# Design review: a nanobody against a bacterial DUF721 domain-containing protein

A tryptophan on a target helix is the landmark of this site: a broad aromatic surface with a glutamate one turn further along and a strip of leucines beyond. The target is a DUF721 domain-containing protein from bacteria, and the binder is a nanobody. Structures and outcomes alike are in silico predictions, resting on how a model rates each interface, not on measurements.

Target sequence: MEPIAEIIRRVLSRKGLEKGIKEAEVLGKWPQIAGTVLANHAEAVAIEKGILFLRVMDSAWRNELSLLSEELIKKINDDFGEKRVNRIHLI

Starting nanobody: EVQLQASGGGLVQPGGSLRLSCAASGIPFSKYLMSWYRQAPGKQREVVATIGISGFTNYQDSVEGRFTISRDMAKNTVYLQMNSLKPEDTAVYFCNALSVLNEDDNYWGQGTQVTVSS

Structure prediction before any mutation:
Amino acid sequence: MEPIAEIIRRVLSRKGLEKGIKEAEVLGKWPQIAGTVLANHAEAVAIEKGILFLRVMDSAWRNELSLLSEELIKKINDDFGEKRVNRIHLI
Amino acid sequence: EVQLQASGGGLVQPGGSLRLSCAASGIPFSKYLMSWYRQAPGKQREVVATIGISGFTNYQDSVEGRFTISRDMAKNTVYLQMNSLKPEDTAVYFCNALSVLNEDDNYWGQGTQVTVSS
Repeated sequence: MEPIAEIIRRVLSRKGLEKGIKEAEVLGKWPQIAGTVLANHAEAVAIEKGILFLRVMDSAWRNELSLLSEELIKKINDDFGEKRVNRIHLI
Repeated sequence: EVQLQASGGGLVQPGGSLRLSCAASGIPFSKYLMSWYRQAPGKQREVVATIGISGFTNYQDSVEGRFTISRDMAKNTVYLQMNSLKPEDTAVYFCNALSVLNEDDNYWGQGTQVTVSS
């Protein structure tokens, strides 16, 4: 009979891989979700624990994005039909 | 119904000044990226000045230091103060409202003619 610990490890490994795939989908769809204007000023570089990291090249657009953060999170999650992002961090 | 009403154009001598106005109805301009564009005869329409939701401004190199974009929140109106006008500034000027997050929300006003000549 297979040890319970081995079964648990297998389940957790699948969930970890599945979660990583879902987060990578957000990065891949960033230009489409963000639209042309925002994508030209911000690059999606990583997702960690529901935090989307955006590299923003100028300070004016950092301020602009900070005002749009909640709406942007909603737009991303609505596009996927589930919660993928809970916070945006500007680099 | 969204309407952008641009006005304030006219004929002016080189070195003169004009102030353009763009009154918006049907949208709160505070939620939109507001820009002035211009189109000279035989040329493509080009962005001149932009004011963002945060209040940041950006200018085409050829007008920086001479033109100032601003807004009046109470009047839902965007302005373009144009100083030290040159013949090269002669064009039809258009105002534009664009939602950063929803690019289908892209509205244009009718143009107002600016002519700079001796």

Numbering runs sequentially along each chain, not by an antibody scheme. The landmark is the target's Trp61, and the glutamate is Glu64. Along the same helix lie Ala60, Asn63, Leu67, Leu68, Glu71, Leu72 and Lys75. A second helical stretch supplies Val37, Leu38 and His41, with Gly35 and Asp58 in loops.

In the starting model, the binder's CDR2 covers the Trp61 side. Ile53 rests on Glu64 and Leu68, Ser54 meets Asn63 and Glu64, and Phe56 covers Ala60, Trp61 and Glu64. The backbones of Ile53 and Ser54 also hydrogen-bond to Glu64. In CDR3, Val100 and Leu101 sit among the leucines, while Glu103 hydrogen-bonds to Thr36. Each mutant below is compared with the reference, meaning the best design so far.

## 1. G52D, L101Q, N102R

One swap is in CDR2 and two are in CDR3. In the reference, Gly52 grazes the target's Glu64 and Asn102 grazes Lys75. Leu101 does more, nestling against Leu68, Glu71 and Leu72 while its backbone hydrogen-bonds to Lys75.

Following G52D, L101Q and N102R, the binder–target complex shows strongly impaired predicted binding. None of the three new residues is placed reliably. Polar glutamine is probably a poor stand-in for leucine in this greasy strip, but the swaps cannot be judged separately. The reference stays.

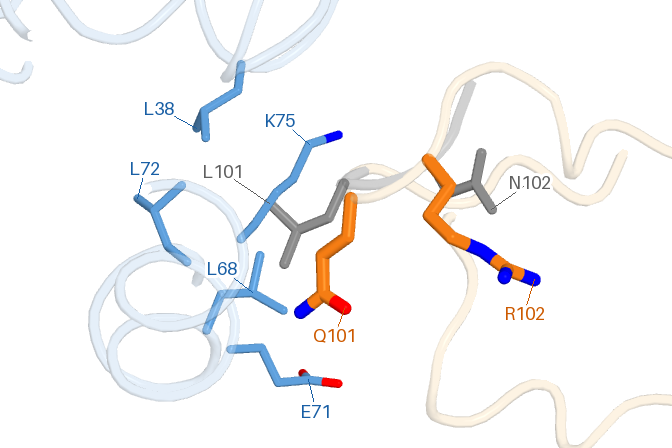
L101Q and N102R laid onto the earlier design's pose, with old side chains gray, new ones orange and the target's Leu38, Leu68, Glu71, Leu72 and Lys75 blue. Throughout, dashed lines are the polar contacts of just the one model drawn; the text counts only contacts that most of the models share.

## 2. G52H, L98Y, V100Y

Gly52 again starts with only a light touch on Glu64, and Leu98 has a similarly light one on the target's Val37. Val100 is well buried against Leu38, Trp61 and Leu68.

What is modeled in this case is G52H with L98Y and V100Y, and together they appear to impair predicted binding to the target. His52 now meets Trp61 and Glu64, and Tyr100 gains Val37, Glu64 and a hydrogen bond to Glu64. Tyr98 holds no lasting contact, however, while Leu101 loses Leu68 and Glu103 loses Gly35. The added bulk may be shifting the rest of CDR3. The reference is kept.

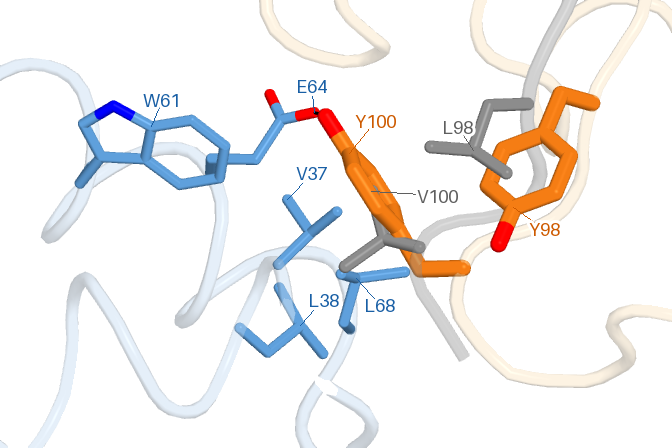
V100Y and L98Y in close-up, with the target's Val37, Leu38, Trp61, Glu64 and Leu68.

## 3. I53M

Ile53, in CDR2, lies against the target's Glu64 and Leu68, and its backbone hydrogen-bonds to Glu64.

Record for I53M. Predicted outcome: gain of affinity. Met53 keeps the same listed contacts, so they do not explain the gain. Methionine's longer, more flexible chain may simply settle better against this surface. Met53 is carried forward into the new reference.

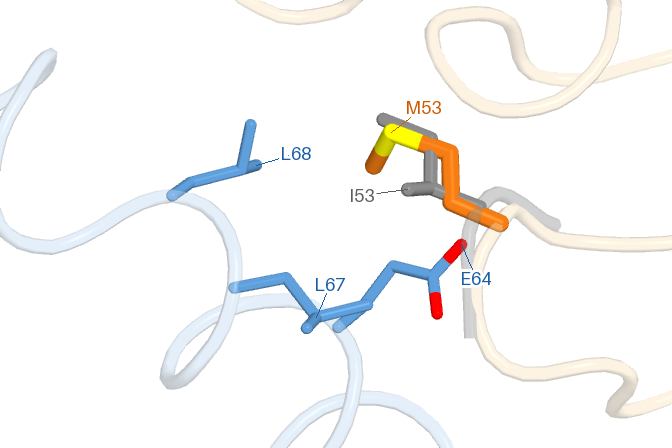
I53M in close-up, with the target's Glu64, Leu67 and Leu68.

## 4. G52A

This swap adds a single methyl group to CDR2, at a glycine that only brushes Glu64.

Checked G52A in silico; it looks like a severe binder downgrade. Ala52 brushes Glu64 just as glycine does, and nothing in the contacts accounts for so large a predicted drop. The reference keeps Gly52.

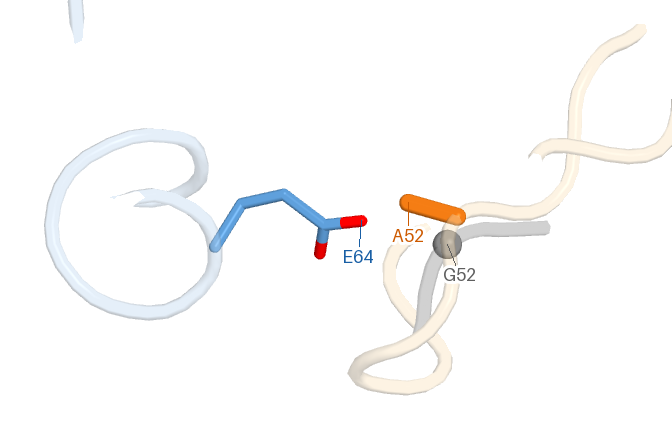
G52A in close-up, with the target's Glu64.

## 5. F56A

Phe56 is the large aromatic of CDR2, spread over the target's Ala60, Trp61 and Glu64. Alanine removes the whole ring.

Following F56A, the binder–target complex shows strongly impaired predicted binding, and Ala56 has no dependable position in the model. With its neighbors unchanged, the loop probably misses the surface that the ring provided. Phe56 stays in the reference.

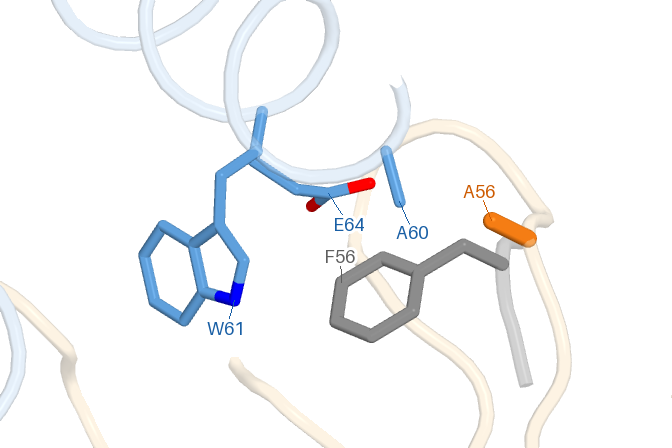
F56A in close-up, with the target's Ala60, Trp61 and Glu64.

## 6. G52A, S54A, F56A

Three CDR2 positions become alanine at once. Gly52 grazes Glu64; Ser54 meets Asn63 and hydrogen-bonds to Glu64 through both backbone and side chain; Phe56 covers Ala60, Trp61 and Glu64.

What is modeled in this case is G52A, S54A and F56A together, and the set appears to enhance predicted binding to the target. Ala52 now lies on Trp61 and Glu64, Ala54 on Asn63 and Glu64, and Ala56 on Ala60 and Glu64. The backbones of residues 54, 55 and 56 all hydrogen-bond to Glu64, the last two newly so. Leu33 gains Val37, while Met53 loses its packing on Glu64 and Val100 leaves Trp61.

Small side chains may let the loop backbone come closer to the helix. The credit belongs to the set: G52A and F56A each look harmful alone, and S54A is not isolated. All three alanines join the reference.

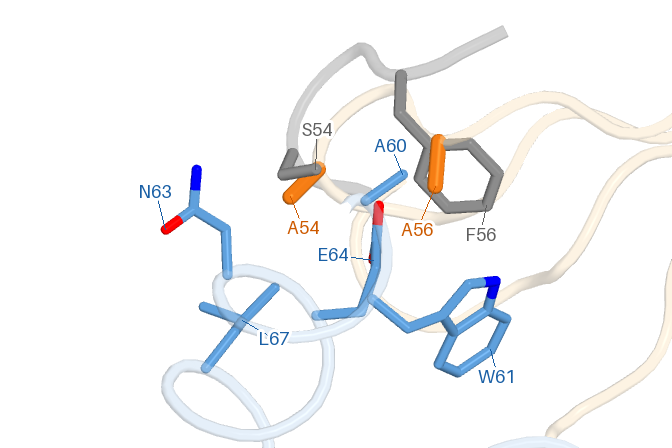
F56A and S54A in close-up, with the target's Ala60, Trp61, Asn63, Glu64 and Leu67.

## 7. K31R, N58E, S99N

The swaps fall in CDR1, CDR2 and CDR3 respectively. Lys31 and Ser99 have no steady contact with the target. Asn58 sits at the edge, faintly touching His41, Asp58 and Trp61 of the target.

Record for K31R, N58E and S99N. Predicted outcome: gain of affinity. The binder's Glu58 now packs against His41 and hydrogen-bonds to it, at the cost of sitting near the like-charged Asp58 of the target. Arg31 just reaches Glu71, Asn99 touches nothing steadily, and Leu33 moves from Val37 to Trp61.

The new polar contact with His41 is the likeliest source of the gain, though no mutant here isolates it. All three swaps enter the reference.

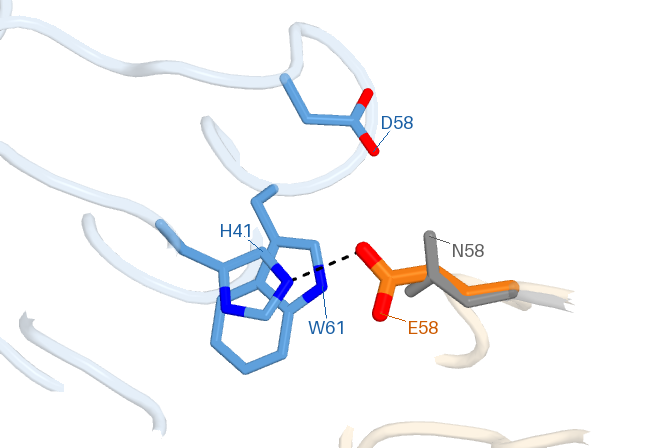
N58E in close-up, with the target's His41, Asp58 and Trp61.

## 8. A52H, A56H, V100F

Here three small residues grow. Ala52 rests on Trp61 and Glu64; Ala56 sits against Ala60 and Glu64, with a backbone hydrogen bond to the latter; Val100 fits against Val37 and Leu38.

Checked A52H, A56H and V100F in silico; the mutant looks like a severe binder downgrade. None of the new side chains settles into a trustworthy position. Rings are probably too large for these close-fitting spots, although the three effects cannot be separated. The reference is unchanged.

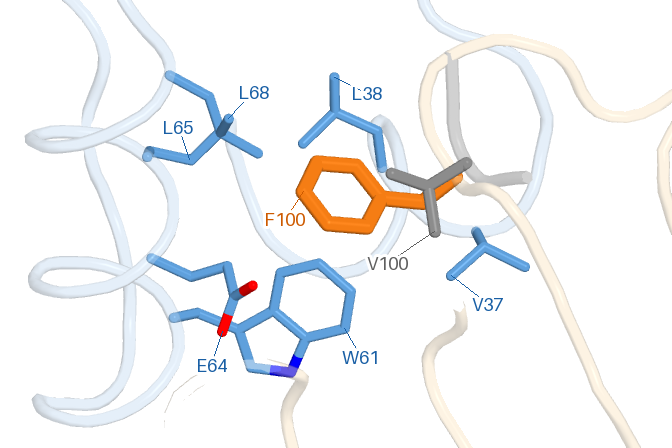
V100F in close-up, with the target's Val37, Leu38, Trp61, Glu64, Leu65 and Leu68.

## 9. R31K

Arg31, in CDR1, just reaches the target's Glu71. Lysine keeps the positive charge on a differently shaped side chain.

Following R31K, the binder–target complex shows essentially unchanged predicted binding. Lys31 has no steady contact, so the faint touch on Glu71 seems to contribute little. Arg31 remains in the reference.

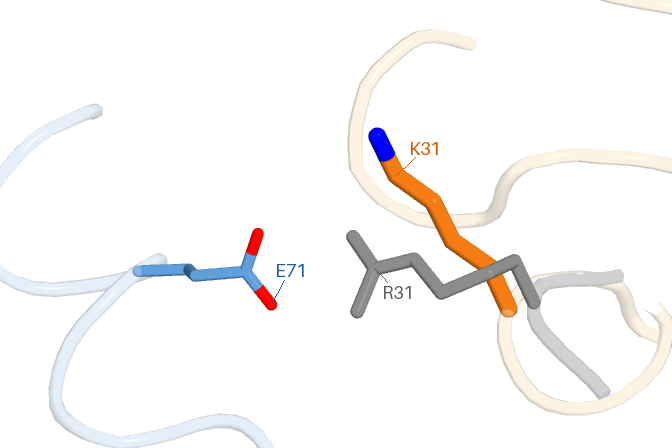
R31K in close-up, with the target's Glu71.

## 10. R31T, T57L, N106Q

Arg31 again starts with its light touch on Glu71. Thr57 in CDR2 and Asn106 in CDR3 have no steady contact with the target.

What is modeled in this case is R31T with T57L and N106Q, and the trio appears to leave predicted binding to the target about where it was. None of the new residues makes a steady contact, which fits the flat result. Small opposing effects could still be hidden in the combination. The reference stands.

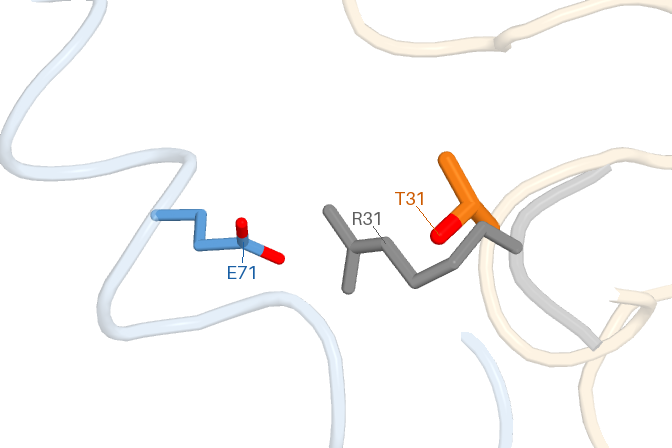
R31T in close-up, with the target's Glu71.

## 11. M53I, A54Y, E58Y

All three swaps are in CDR2. Met53 lies on Leu68 and Ala54 on Glu64, each with a backbone hydrogen bond to Glu64. Glu58 holds His41 while sitting near the target's Asp58.

Record for M53I, A54Y and E58Y. Predicted outcome: large loss of affinity. Tyr54 gains Leu67 and Leu68, but Ile53 keeps only its backbone hydrogen bond, Tyr58 loses His41, and Leu101 drops its contact with Leu68. The bulky Tyr54 may be crowding its neighbors, though no single swap can be blamed. The reference holds.

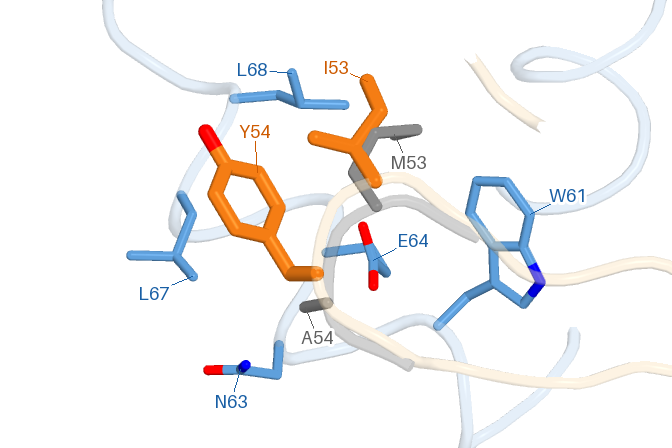
A54Y and M53I in close-up, with the target's Trp61, Asn63, Glu64, Leu67 and Leu68.

## 12. L33I

Leu33, in CDR1, sits on the target's Trp61. Isoleucine has the same size and greasiness but branches closer to the backbone.

Checked L33I in silico; it looks like a binder downgrade. Ile33 still covers Trp61 and adds Val37, while Val100 gains Leu68. The contacts therefore do not explain the loss, and a poorer fit of the branched shape is only a guess. Leu33 stays.

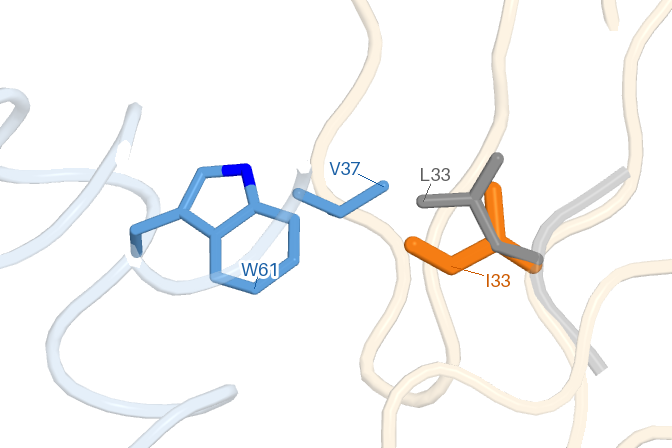
L33I in close-up, with the target's Val37 and Trp61.

## 13. P28T

Pro28 lies in CDR1 and has no steady contact with the target.

Following P28T, the binder–target complex shows practically unchanged predicted binding. Thr28 does not engage the target either, so a neutral result is unsurprising. The reference keeps Pro28.

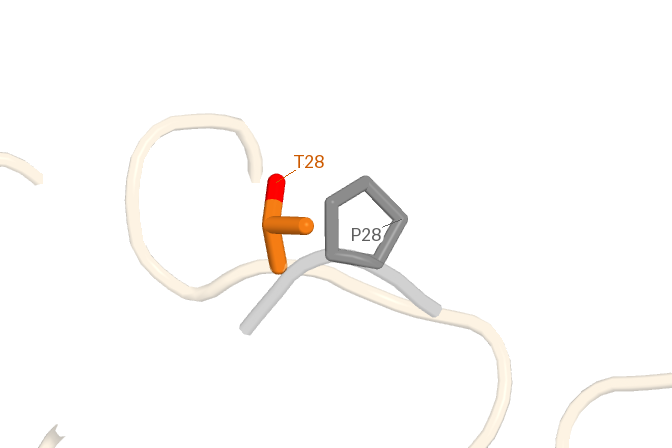
P28T in close-up, with no target residue near enough to be drawn.

## 14. R31L, A54L, A56G

Arg31 grazes Glu71. Ala54 and Ala56 both lie against Glu64 and hydrogen-bond to it through their backbones, and Ala56 also covers Ala60.

What is modeled in this case is R31L, A54L and A56G, and the combination appears to impair predicted binding to the target severely. Leu54 reaches Asn63 and Leu67 as well as Glu64, Leu33 gains Val37, and Val100 gains Leu68. Leu31 makes no steady contact, and Gly56 keeps its backbone hydrogen bond but loses its packing. The larger residue 54 may disturb the loop's close fit, though the swaps are not separable. The reference is retained.

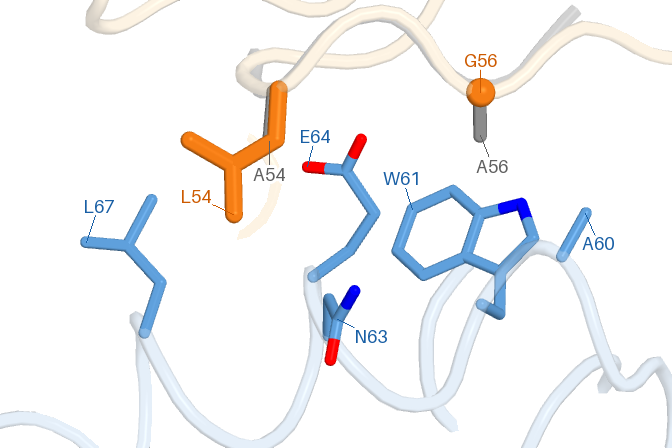
A54L and A56G in close-up, with the target's Ala60, Trp61, Asn63, Glu64 and Leu67.

## 15. G55S, E58L, L98I

Gly55 offers a backbone hydrogen bond to the target's Glu64. Glu58 packs on His41 and hydrogen-bonds to it, near Asp58. Leu98 lightly touches Val37.

Record for G55S, E58L and L98I. Predicted outcome: loss of affinity. Ser55 keeps the backbone hydrogen bond, but neither Leu58 nor Ile98 has a steady contact. Ala54 gains Asn63 and Val100 gains Leu68. Leucine's side chain cannot hydrogen-bond to His41, a plausible part of the loss. The reference keeps its original three residues.

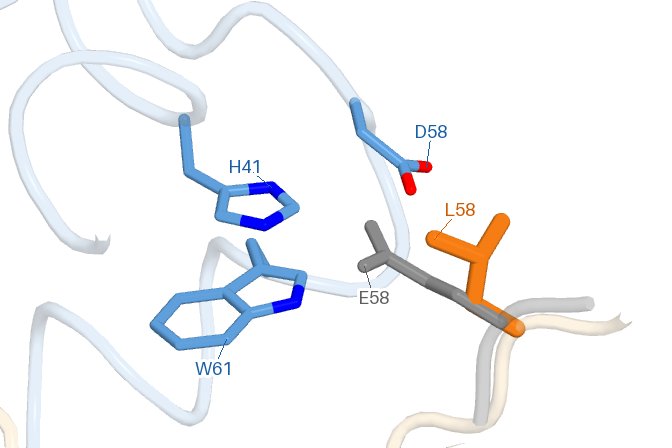
E58L in close-up, with the target's His41, Asp58 and Trp61.

## 16. L33F

Leu33 returns, again starting from its place on Trp61. Phenylalanine offers the target's tryptophan a flat aromatic ring.

Checked L33F in silico; it looks like a severe binder downgrade. Phe33 touches both Val37 and Trp61, Ala54 gains Asn63, and Ala56 gains Trp61. Meanwhile, Glu58 loses its packing on His41 and moves away from Asp58. The larger ring may be pushing CDR2 out of its preferred place. Leu33 remains.

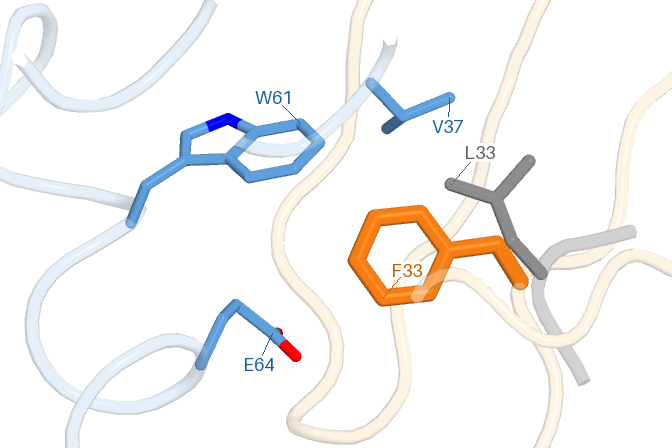
L33F in close-up, with the target's Val37, Trp61 and Glu64.

## 17. V100M

Val100, in CDR3, fits against the target's Val37 and Leu38. Methionine is longer and just as nonpolar.

Following V100M, the binder–target complex shows impaired predicted binding. Met100 keeps both contacts and adds Trp61, while Leu33 gains Val37 and Ala54 gains Asn63. More contacts do not mean a better prediction here; the longer side chain may fit less neatly than compact valine. The reference keeps Val100.

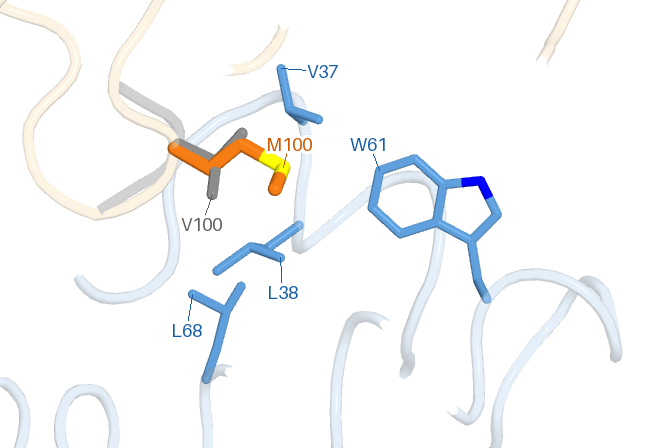
V100M in close-up, with the target's Val37, Leu38, Trp61 and Leu68.

## 18. L98R

Leu98 sits at the edge of CDR3, lightly touching the target's Val37. Arginine brings length and positive charge.

What is modeled in this case is L98R, and it appears to impair predicted binding to the target. Arg98 touches Val37 as lightly as before, and Val100 and Ala54 gain Leu68 and Asn63. Glu103, however, loses its packing on Gly35 and its hydrogen bonds to Thr36. Arginine's positive charge may be drawing the binder's glutamate away. Leu98 stays.

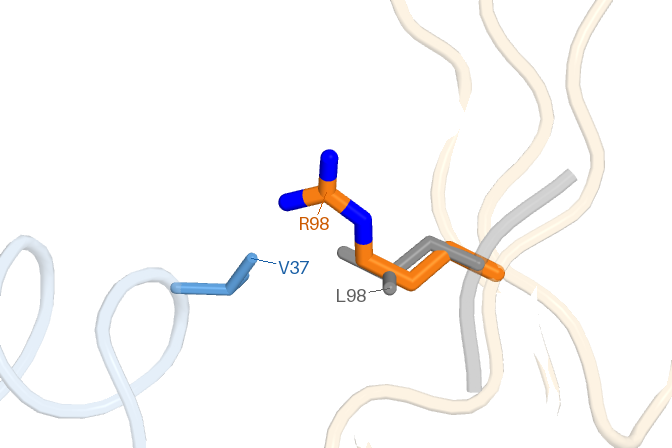
L98R in close-up, with the target's Val37.

## 19. M53H

Met53 lies on the target's Leu68, and its backbone hydrogen-bonds to Glu64. Histidine is shorter, aromatic and more polar.

Record for M53H. Predicted outcome: loss of affinity. His53 keeps the backbone hydrogen bond and adds another to Glu64, but gives up Leu68. Leu33 gains Val37, and Val100 picks up Leu68. Polar histidine probably suits the leucine surface less well than methionine. The reference keeps Met53.

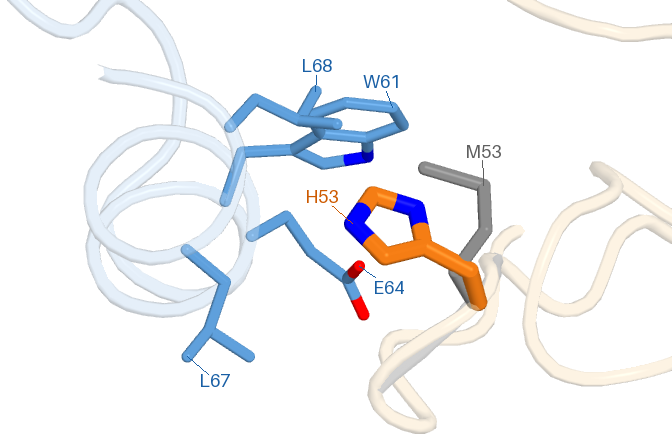
M53H in close-up, with the target's Trp61, Glu64, Leu67 and Leu68.

## The best design

The overall best is the mutant from trial 7, predicted to bind far better than the starting design. It carries K31R, G52A, I53M, S54A, F56A, N58E and S99N.

Best design: EVQLQASGGGLVQPGGSLRLSCAASGIPFSRYLMSWYRQAPGKQREVVATIAMAGATEYQDSVEGRFTISRDMAKNTVYLQMNSLKPEDTAVYFCNALNVLNEDDNYWGQGTQVTVSS

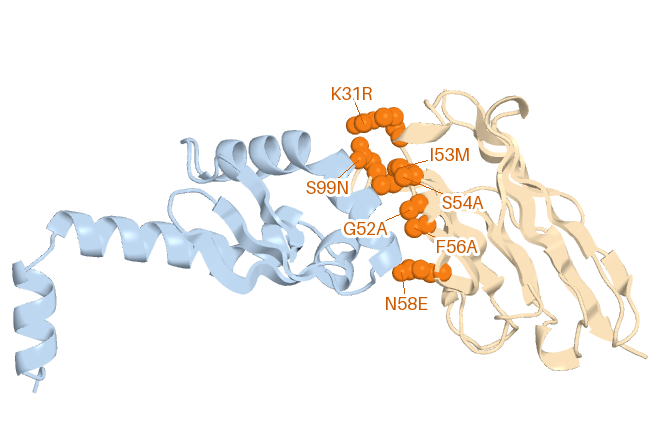
The whole final complex, with the target pale blue, the binder pale orange and the side chains that differ from the start shown as orange spheres.

## What this target wants from a binder

The predictions favor a close-fitting CDR2 over Trp61 and Glu64. Alanines at 52, 54 and 56 work as a set, with backbone hydrogen bonds from residues 53 to 56 gathering on Glu64. They are best treated as a unit, since G52A and F56A each fail when tried alone in the earlier loop. Once the set is in place, the combinations that enlarge 52 and 56, or 54, do badly, though none isolates a position.

Position 53 wants a flexible, nonpolar side chain: methionine is preferred to isoleucine and histidine in single swaps. At 58, glutamate is favored for its contact with His41, despite the nearby Asp58. Tyrosine and leucine both lose that contact, but only in mixed mutants, so the case is good rather than proven.

Leucine is the best residue tried at 33, with isoleucine worse and phenylalanine much worse. In CDR3, position 100 favors compact valine: methionine is worse alone, and the aromatics are worse in company. Leu101 is worth keeping against Leu68, Glu71 and Leu72, although its one replacement comes in a mixed mutant. Leu98 should not become arginine. Glu103 is never swapped, but its hydrogen bonds around Thr36 seem worth protecting.

Positions 28 and 31 look tolerant, making them reasonable places to change other properties of the binder. The main thing to avoid is added bulk or polarity chosen only because it promises another contact. Several mutants here gain contacts and still have a worse predicted outcome.